Q: A phenylalanine on a loop, next to helices rich in arginine and aromatic residues, marks this site on a bacterial toxin YdaT domain-containing protein. The binder is a nanobody.

Target: MQTISYQDDNYANPGLLKSKNQSSRRAGAAGHVAVREAVEAWQKTLPGRAQETIAQLVVDEWRRRGGRGLQLGDSTRNNRQNIFRWLDNPFNSRRYAGYVAQLAPVIADVMPIEIARQYGLKKGKTKAELVAAASRECSEAKQAALLEAPLHVLEKEVREGIESLMRLMPMDSWGPVLSGVATMLGQCF

Starting nanobody: DVQLVESGGGLVQAGGSLRLSCAASGFTFSSYEMYWGRQAPGKGREWVSGIEAKSDRTAYAKSVKGRFTISRDNAKNTLYLQMNNLKPEDTALYYCARENESTSLLDYWGQGTQVTVSS

This is the structural model for those sequences.
């Protein structure tokens, strides 16, 4: 009997093939491959028993949400191999893909948020992307000032710089910060 | 009643080889997808290799790919795992398993056979 080695992740599951407009479903939803790759990236950030740690976090959160639809027992040891076998989906099973799809929101919520966003499991820009945009917009504002741009151009660039800096914070902080800045500037006059 | 009995484990030096066997009874062996799993001391179980019932397809975890070969003999109701180029991290209790049709869990396990790889 000849064995055929399963060679990598070349098992793109046709049942996970999304509509052509995948961006319209980006918030909290992702294909099987994206979930698996995000978990692999997460494993690399964890010392020691990464798969046991991940399985425990996923099962704990799954149970907190009611623990329905899957038979994940009390054995952390067995839960590890079931979850990672389903993630690997070595035979391109629609049932395994369905189980991973059920776990995907839980997996995305318990992994580091940066990884979840990087792999499209949650929407929004990463912290790194927001910092890069802020650096760029602030440089443009400083350049406009240095080159003595017309006032309307300078106002636009400064406004864009301020907006980009505000986006580094949660929206709940925008009002208080803006009020504080306005108060400080009013006190200069 | 499903029974799975593993054998062929032992002590072997790194770089060596072992062949594990799993004798199956109490079900139609040729109709089921079968797996090898393992549990290292102080760790949880991990899947190692799988083989489909009706096709020639086999699958391997990344940690064993290229070193381990799964096979089956449906006439003897026996599952095999050929393990080559063994490493100390392969030290574990090795189990064969059948998937539960309803849950997709590996809930049918044998008692296991110990493989110990010395450096």
């Amino acid at each position: 009997m000849q064995t055929i080695s399963y060679q990598d992740d070349n098992y793109a599951n046709p049942g996970l093939l999304k509509s052509k407009n995948q961006s319209s479903r980006r918030a909290g939803a992702a294909g099987h491959v994206a979930v698996r790759e995000a978990v692999e990236a997460w494993q690399k950030t964890l010392p020691g028993r990464a798969q046991e740690t991940i399985a425990q976090l996923v099962v704990d959160e799954w149970r907190r949400r009611g623990g329905r639809g899957l038979q994940l027992g009390d054995s952390t040891r067995n839960n590890r191999q079931n979850i990672f076998r389903w993630l690997d989906n070595p035979f391109n099973s629609r049932r395994y893909a369905g189980y991973v799809a059920q776990l995907a929101p839980v997996i995305a919520d318990v992994m580091p948020i940066e990884i979840a966003r990087q792999y499209g499991l949650k929407k929004g820009k990463t912290k790194a992307e927001l910092v890069a945009a802020a650096s760029r917009e602030c440089s443009e504002a400083k350049q406009a000032a240095l080159l003595e741009a017309p006032l309307h151009v300078l106002e636009k660039e400064v406004r864009e710089g301020i907006e980009s800096l505000m986006r580094l914070m949660p929206m709940d902080s925008w009002g208080p910060v803006l009020s504080g800045v306005a108060t400080m500037l009013g006190q200069c006059f | 009643d499903v029974q799975l009995v593993e054998s062929g484990g032992g002590l072997v030096q790194a770089g060596g080889s072992l062949r594990l066997s799993c004798a199956a009874s109490g079900f139609t062996f040729s109709s089921y997808e079968m797996y090898w799993g393992r549990q290292a001391p102080g760790k949880g179980r991990e899947w190692v290799s799988g083989i489909e019932a009706k096709s020639d397809r086999t699958a391997y975890a990344k940690s064993v790919k290229g070193r381990f070969t799964i096979s089956r003999d449906n006439a003897k109701n026996t599952l095999y795992l050929q393990m080559n180029n063994l490493k100390p991290e392969d030290t574990a209790l090795y189990y064969c398993a059948r998937e539960n049709e309803s849950t997709s869990l590996l809930d049918y396990w044998g008692q296991g056979t110990q493989v110990t790889v010395s450096s």

How do they meet?

A: The nanobody's CDR1 and CDR2 loops gather around that phenylalanine, target F91, while CDR3 lies against target N82, R85, W86, Y96 and Y99. All structures and binding outcomes here are computed, not measured. Numbering runs sequentially along each chain, without an antibody scheme, and residues are the nanobody's unless marked as the target's.

Q: The first trial is S104->Y in CDR3. The serine hydrogen-bonds to target R95, bonds through backbone to target R85 and W86, and rests against target Y96 and Y99. Does the variant hold on as well?

A: No, it is predicted to hold less well. No reliable bound arrangement emerges, probably because a tyrosine ring is too large for this crowded spot.

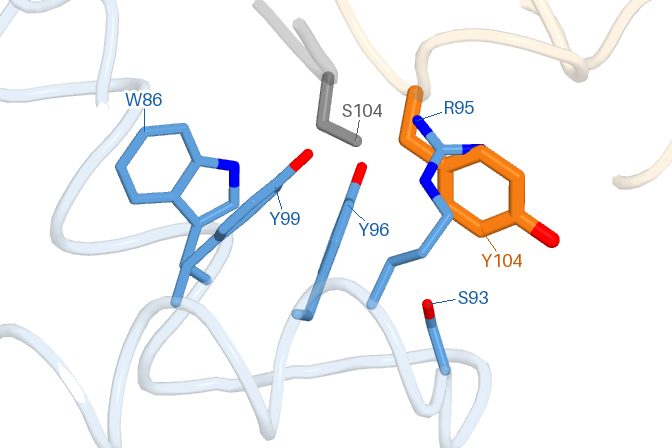
S104->Y is laid onto the earlier pose near target W86, R95, Y96 and Y99, with the old side chain gray, the new one orange and target residues blue. Each close-up shows one of several predicted models, with close polar atoms joined by dashes; a bond that most other predictions lack is treated as absent in the text.

Q: L105->V shortens a CDR3 side chain touching target Q71, N82 and W86. Is it worth synthesizing for tighter binding?

A: Yes, the prediction suggests so, and it becomes the working design. Valine keeps the same partners, so its compact shape may simply fit among them more easily.

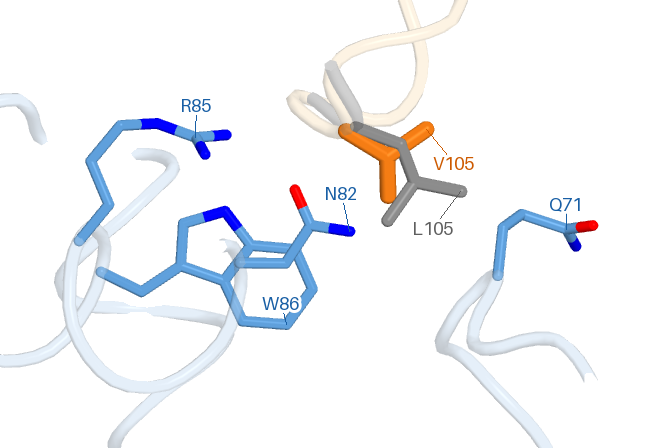
L105->V is shown with target Q71, N82, R85 and W86.

Q: T103 in CDR3 touches target Q71 and has a backbone hydrogen bond to target Y99. How does T103->S affect the bound state?

A: Its predicted stability is about the same, so threonine stays. Serine still meets target Q71 but drops the backbone bond, suggesting that neither this bond nor threonine's methyl is essential.

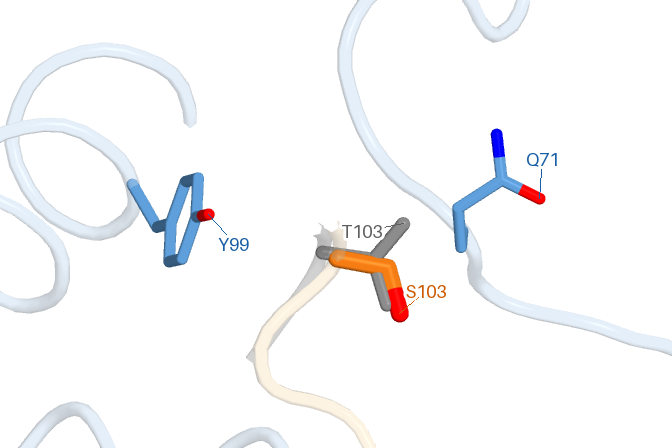
T103->S is shown with target Q71 and Y99.

Q: S30 in CDR1 makes no lasting contact with the target. Would S30->G loosen the grip?

A: No, the modelled grip is about the same, and the substitution is not kept. Glycine makes no lasting contact either, which likely explains the indifference.

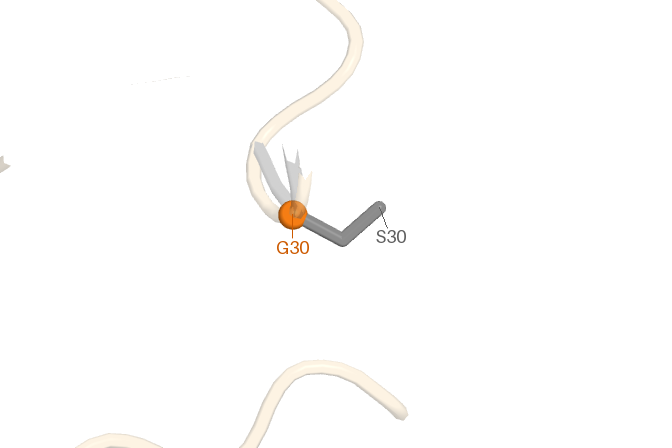
S30->G is shown with the old binder laid onto the new pose and no target residue near enough to draw.

Q: E52 in CDR2 lies against target F91. L106 in CDR3 touches target Q81 and R85, with a backbone bond to target N82. Does E52->V/L106->Q hold on as well as the working design?

A: No, its predicted hold is far weaker, with no convincing placement. Removing a charge or making a nonpolar contact polar could each be responsible.

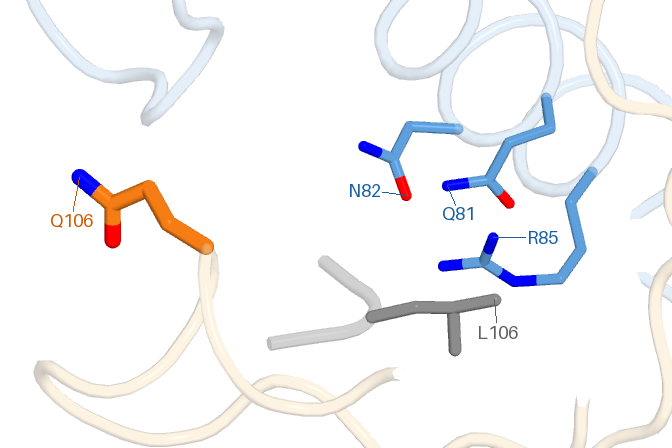
L106->Q is laid onto the earlier pose beside target Q81, N82 and R85.

Q: Is L106->I, changing only that leucine beside target Q81, N82 and R85, worth making?

A: No, it is expected to bind worse. Isoleucine keeps those contacts, and E99 even gains a salt bridge to target R85, so the contacts do not explain the loss. Branching closer to the backbone may suit this position poorly.

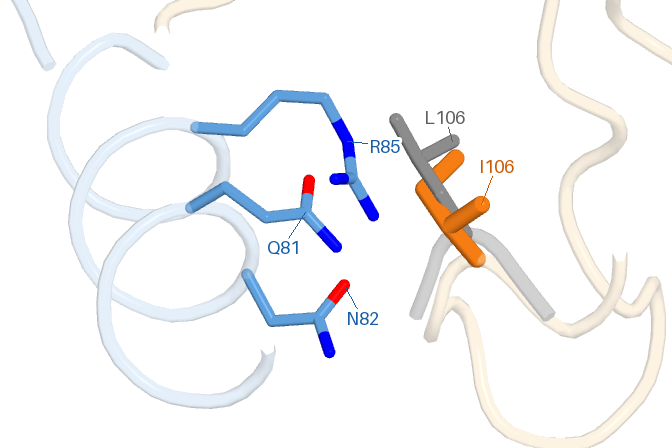
L106->I is shown near target Q81, N82 and R85, with the old binder laid onto the new pose.

Q: S104 has backbone bonds to target R85 and W86 and touches target Y96 and Y99, while V105 meets target Q71, N82 and W86. What does S104->D/V105->P do to the bound state?

A: It is greatly destabilised in the prediction, leaving no trustworthy pose. Aspartate may crowd a tight space, and proline may distort a backbone used for hydrogen bonding, but their effects cannot be separated.

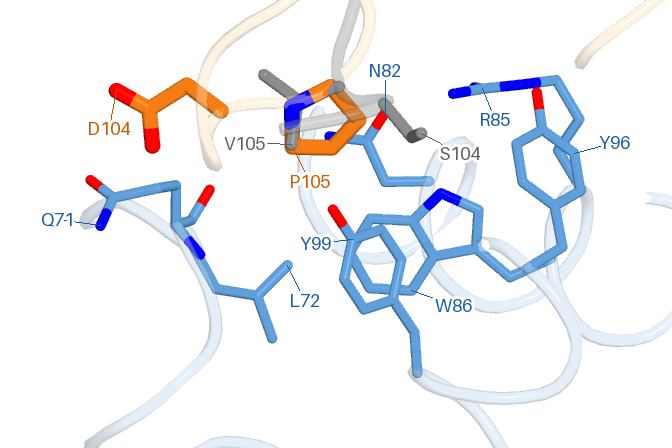
S104->D/V105->P is laid onto the earlier pose among target Q71, N82, R85, W86, Y96 and Y99.

Q: G50 in CDR2 only grazes target F91. Would G50->M cost the nanobody its grip?

A: Yes, the predicted grip loosens sharply, and the binding geometry becomes uncertain. Glycine's lack of a side chain may be what leaves room for the target's ring.

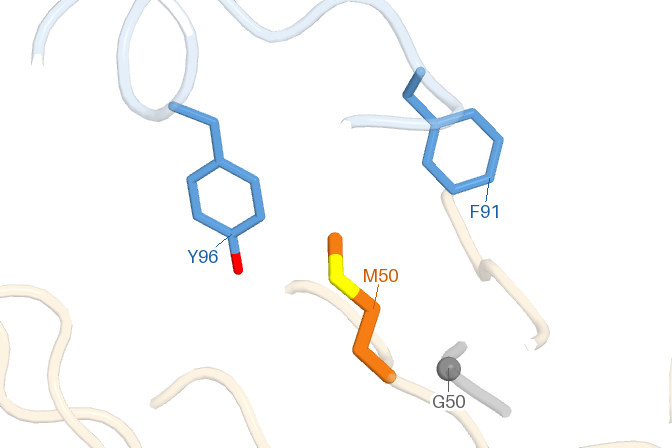
G50->M is shown with target F91 and Y96.

Q: In CDR1, E33 touches target F91, while Y35 leans on target R85 and hydrogen-bonds to target Y96. Does E33->T/Y35->F hold on as well?

A: Yes, and it is predicted to hold better, so both join V105 in the working design. T33 only brushes target F91. F35 gives up the hydrogen bond but contacts target R85, P90 and F91, and E101 regains a backbone bond to target R95 seen in the starting design. Less polar surroundings may suit the target's phenylalanine, though neither substitution can be credited alone.

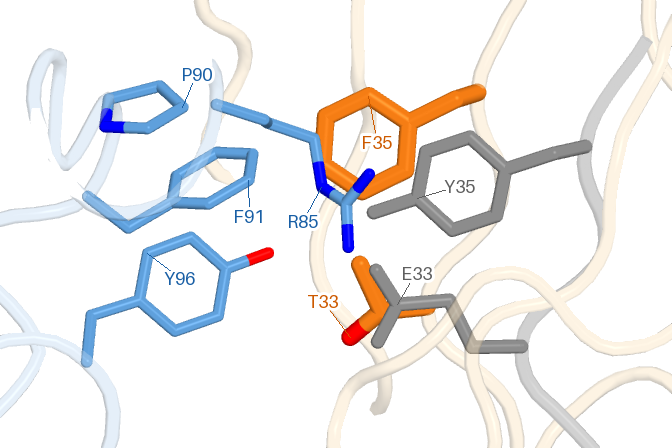
E33->T/Y35->F is shown with target R85, P90, F91 and Y96.

Q: E52->F replaces the CDR2 glutamate lying against target F91 with an aromatic ring. Is that worth synthesizing?

A: No, weaker binding is predicted. F52 still touches target F91 and E99 gains a salt bridge to target R85, but F35 loses target P90. The position may prefer a flexible, polar side chain.

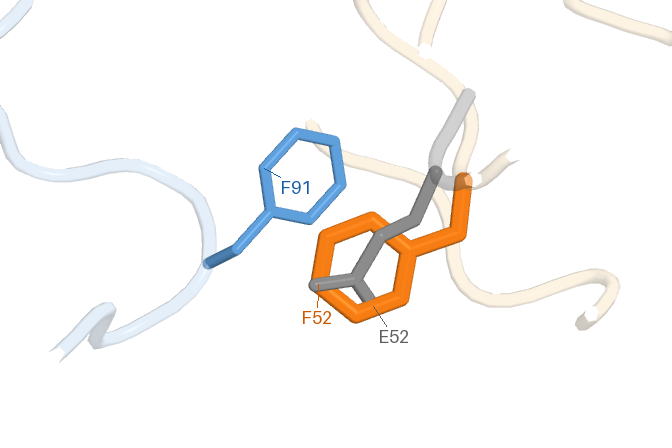
E52->F is shown with target F91.

Q: G50->S/V105->L changes the glycine skimming target F91 and restores leucine where valine touches target N82 and W86. How does the bound state respond?

A: It is predicted to be much less stable, with no dependable pose. Leucine was less favorable earlier but still allowed a defined complex, so crowding by serine is plausible, although this trial does not isolate it.

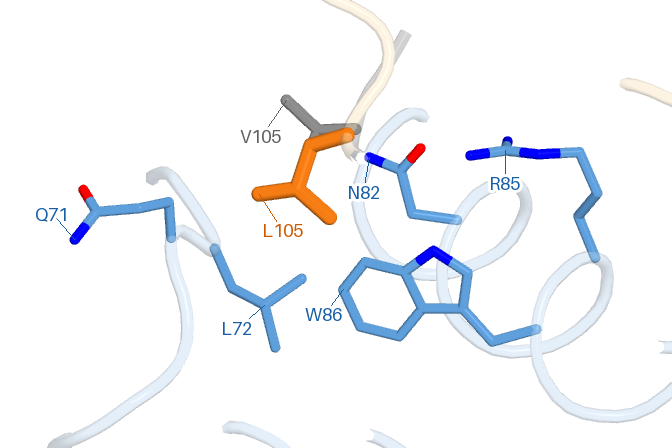
V105->L is laid onto the earlier pose near target Q71, N82, R85 and W86.

Q: Would G50->F alone, at that same glancing contact with target F91, loosen the grip?

A: Yes, severely, according to the prediction, and no clear placement survives. Together with the methionine and serine variants, this suggests there is no room for a side chain here.

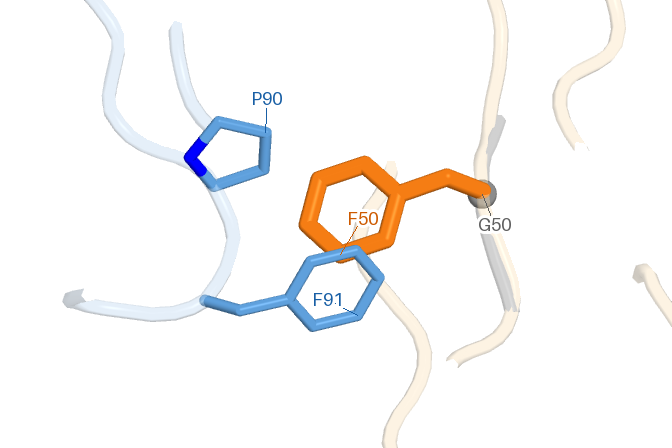
G50->F is laid onto the earlier pose beside target P90 and F91.

Q: In CDR2, R57 lies against target F91 and hydrogen-bonds to its backbone, while A59 touches target P90 and F91. Does R57->W/A59->D hold on as well?

A: No, the computed hold is far weaker, and the complex is poorly defined. Tryptophan may fail to replace arginine's bond, and aspartate would put a charge against nonpolar rings. Either could be to blame.

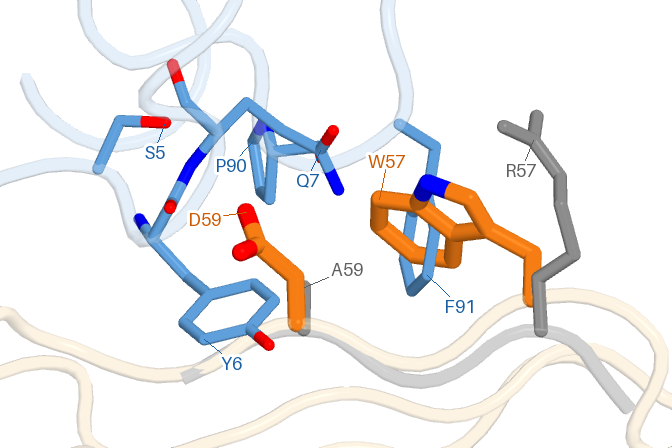
R57->W/A59->D is laid onto the earlier pose near target S5, Y6, Q7, P90 and F91.

Q: T103->V swaps a hydroxyl for a methyl on the residue meeting target Q71 and Y99. Is it a good candidate for synthesis?

A: No, it is expected to bind less tightly. Valine keeps both contacts, S104 gains a hydrogen bond to target R95, and F35 loses target P90. Since serine was tolerated, the hydroxyl may matter, though no target contact shows why.

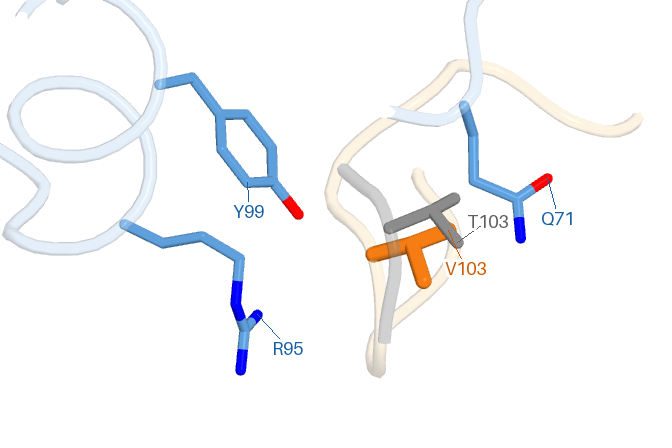
T103->V is shown with target Q71, R95 and Y99.

Q: E101 in CDR3 has a backbone bond to target R95, and L106 meets target Q81, N82 and R85. What is the impact of E101->Q/L106->R on the bound state?

A: The modelled complex is strongly destabilised, with no credible arrangement. Both substitutions make CDR3 more positive, which probably suits this arginine-rich surface badly, but their shares are unknown.

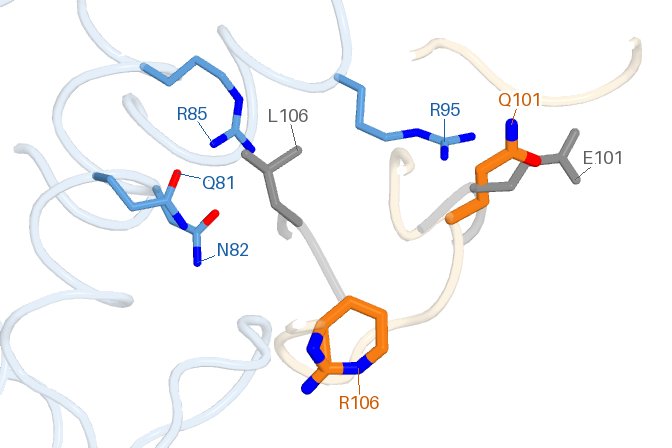
E101->Q/L106->R is laid onto the earlier pose near target Q81, N82, R85 and R95.

Q: Would T103->I, enlarging the residue that touches target Q71 and bonds through backbone to target Y99, weaken the grip?

A: Yes, the predicted grip loosens. Those contacts persist, but F35 loses target P90 and E101 loses its bond to target R95. As with valine, a nonpolar side chain seems to serve this position less well than one bearing a hydroxyl.

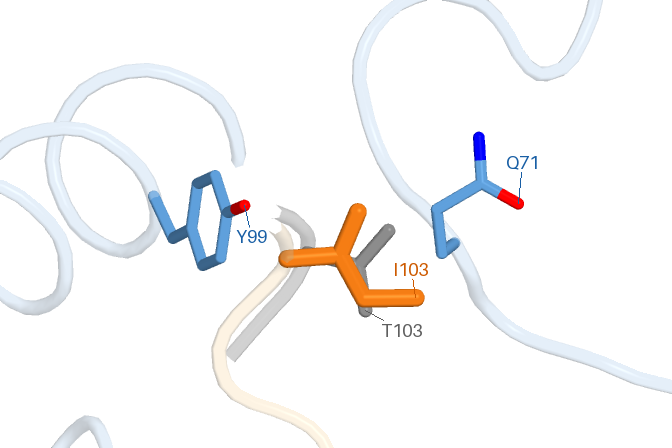
T103->I is shown with target Q71 and Y99.

Q: S104->G removes the side chain from the residue that touches target Y96 and Y99 and has backbone bonds to target R85 and W86. Does the variant still hold on as well?

A: Yes, and even better in the prediction, so it becomes the working design. Glycine keeps those backbone bonds and adds one to target Y99. T33 settles against target F91 and E99 forms a salt bridge with target R95, while F35 loses target P90 and T103 loses its bond to target Y99. Glycine probably lets the backbone fit more closely.

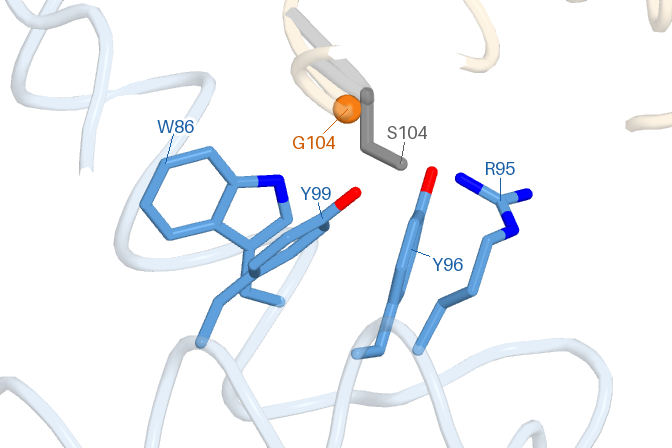
S104->G is shown with target W86, R95, Y96 and Y99.

Q: Which design comes out best overall?

A: The one carrying E33->T/Y35->F/S104->G/L105->V. It is predicted to bind far better than the start, with a confidently modelled interface.

Final nanobody: DVQLVESGGGLVQAGGSLRLSCAASGFTFSSYTMFWGRQAPGKGREWVSGIEAKSDRTAYAKSVKGRFTISRDNAKNTLYLQMNNLKPEDTALYYCARENESTGVLDYWGQGTQVTVSS

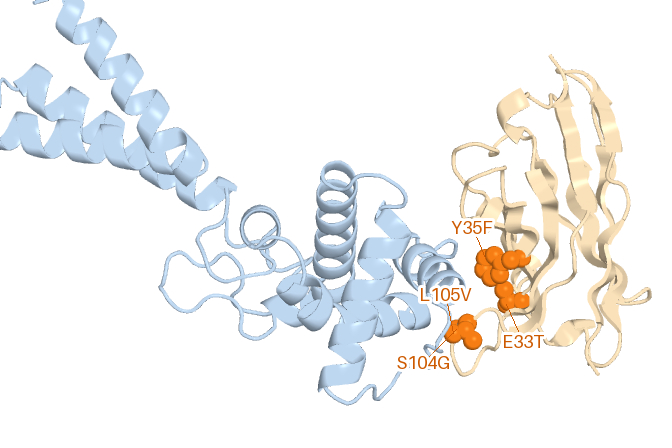
The final complex shows the target in pale blue and the nanobody in pale orange, with side chains that differ from the start as orange spheres.

Q: What does this target want from a binder?

A: The predictions favor a close enclosure of target F91 by T33, F35, E52, R57 and A59, with glycine at 50 apparently leaving room. Framework W47, never varied, lies against target R85, D88 and P90.

In CDR3 they favor backbone hydrogen bonds and compact residues: threonine or serine at 103, glycine at 104, valine at 105 and leucine at 106. Acidic E99 pairs with target R95 and hydrogen-bonds to target Y96, while E101 also meets target R95.

They argue against side chains at 50, aromatic rings at 52 or 104, nonpolar replacements at 103 and isoleucine at 106. Extra positive charge in CDR3, proline at 105 and the tryptophan and aspartate pair at 57 and 59 also look unfavorable, though that evidence comes only from combined substitutions.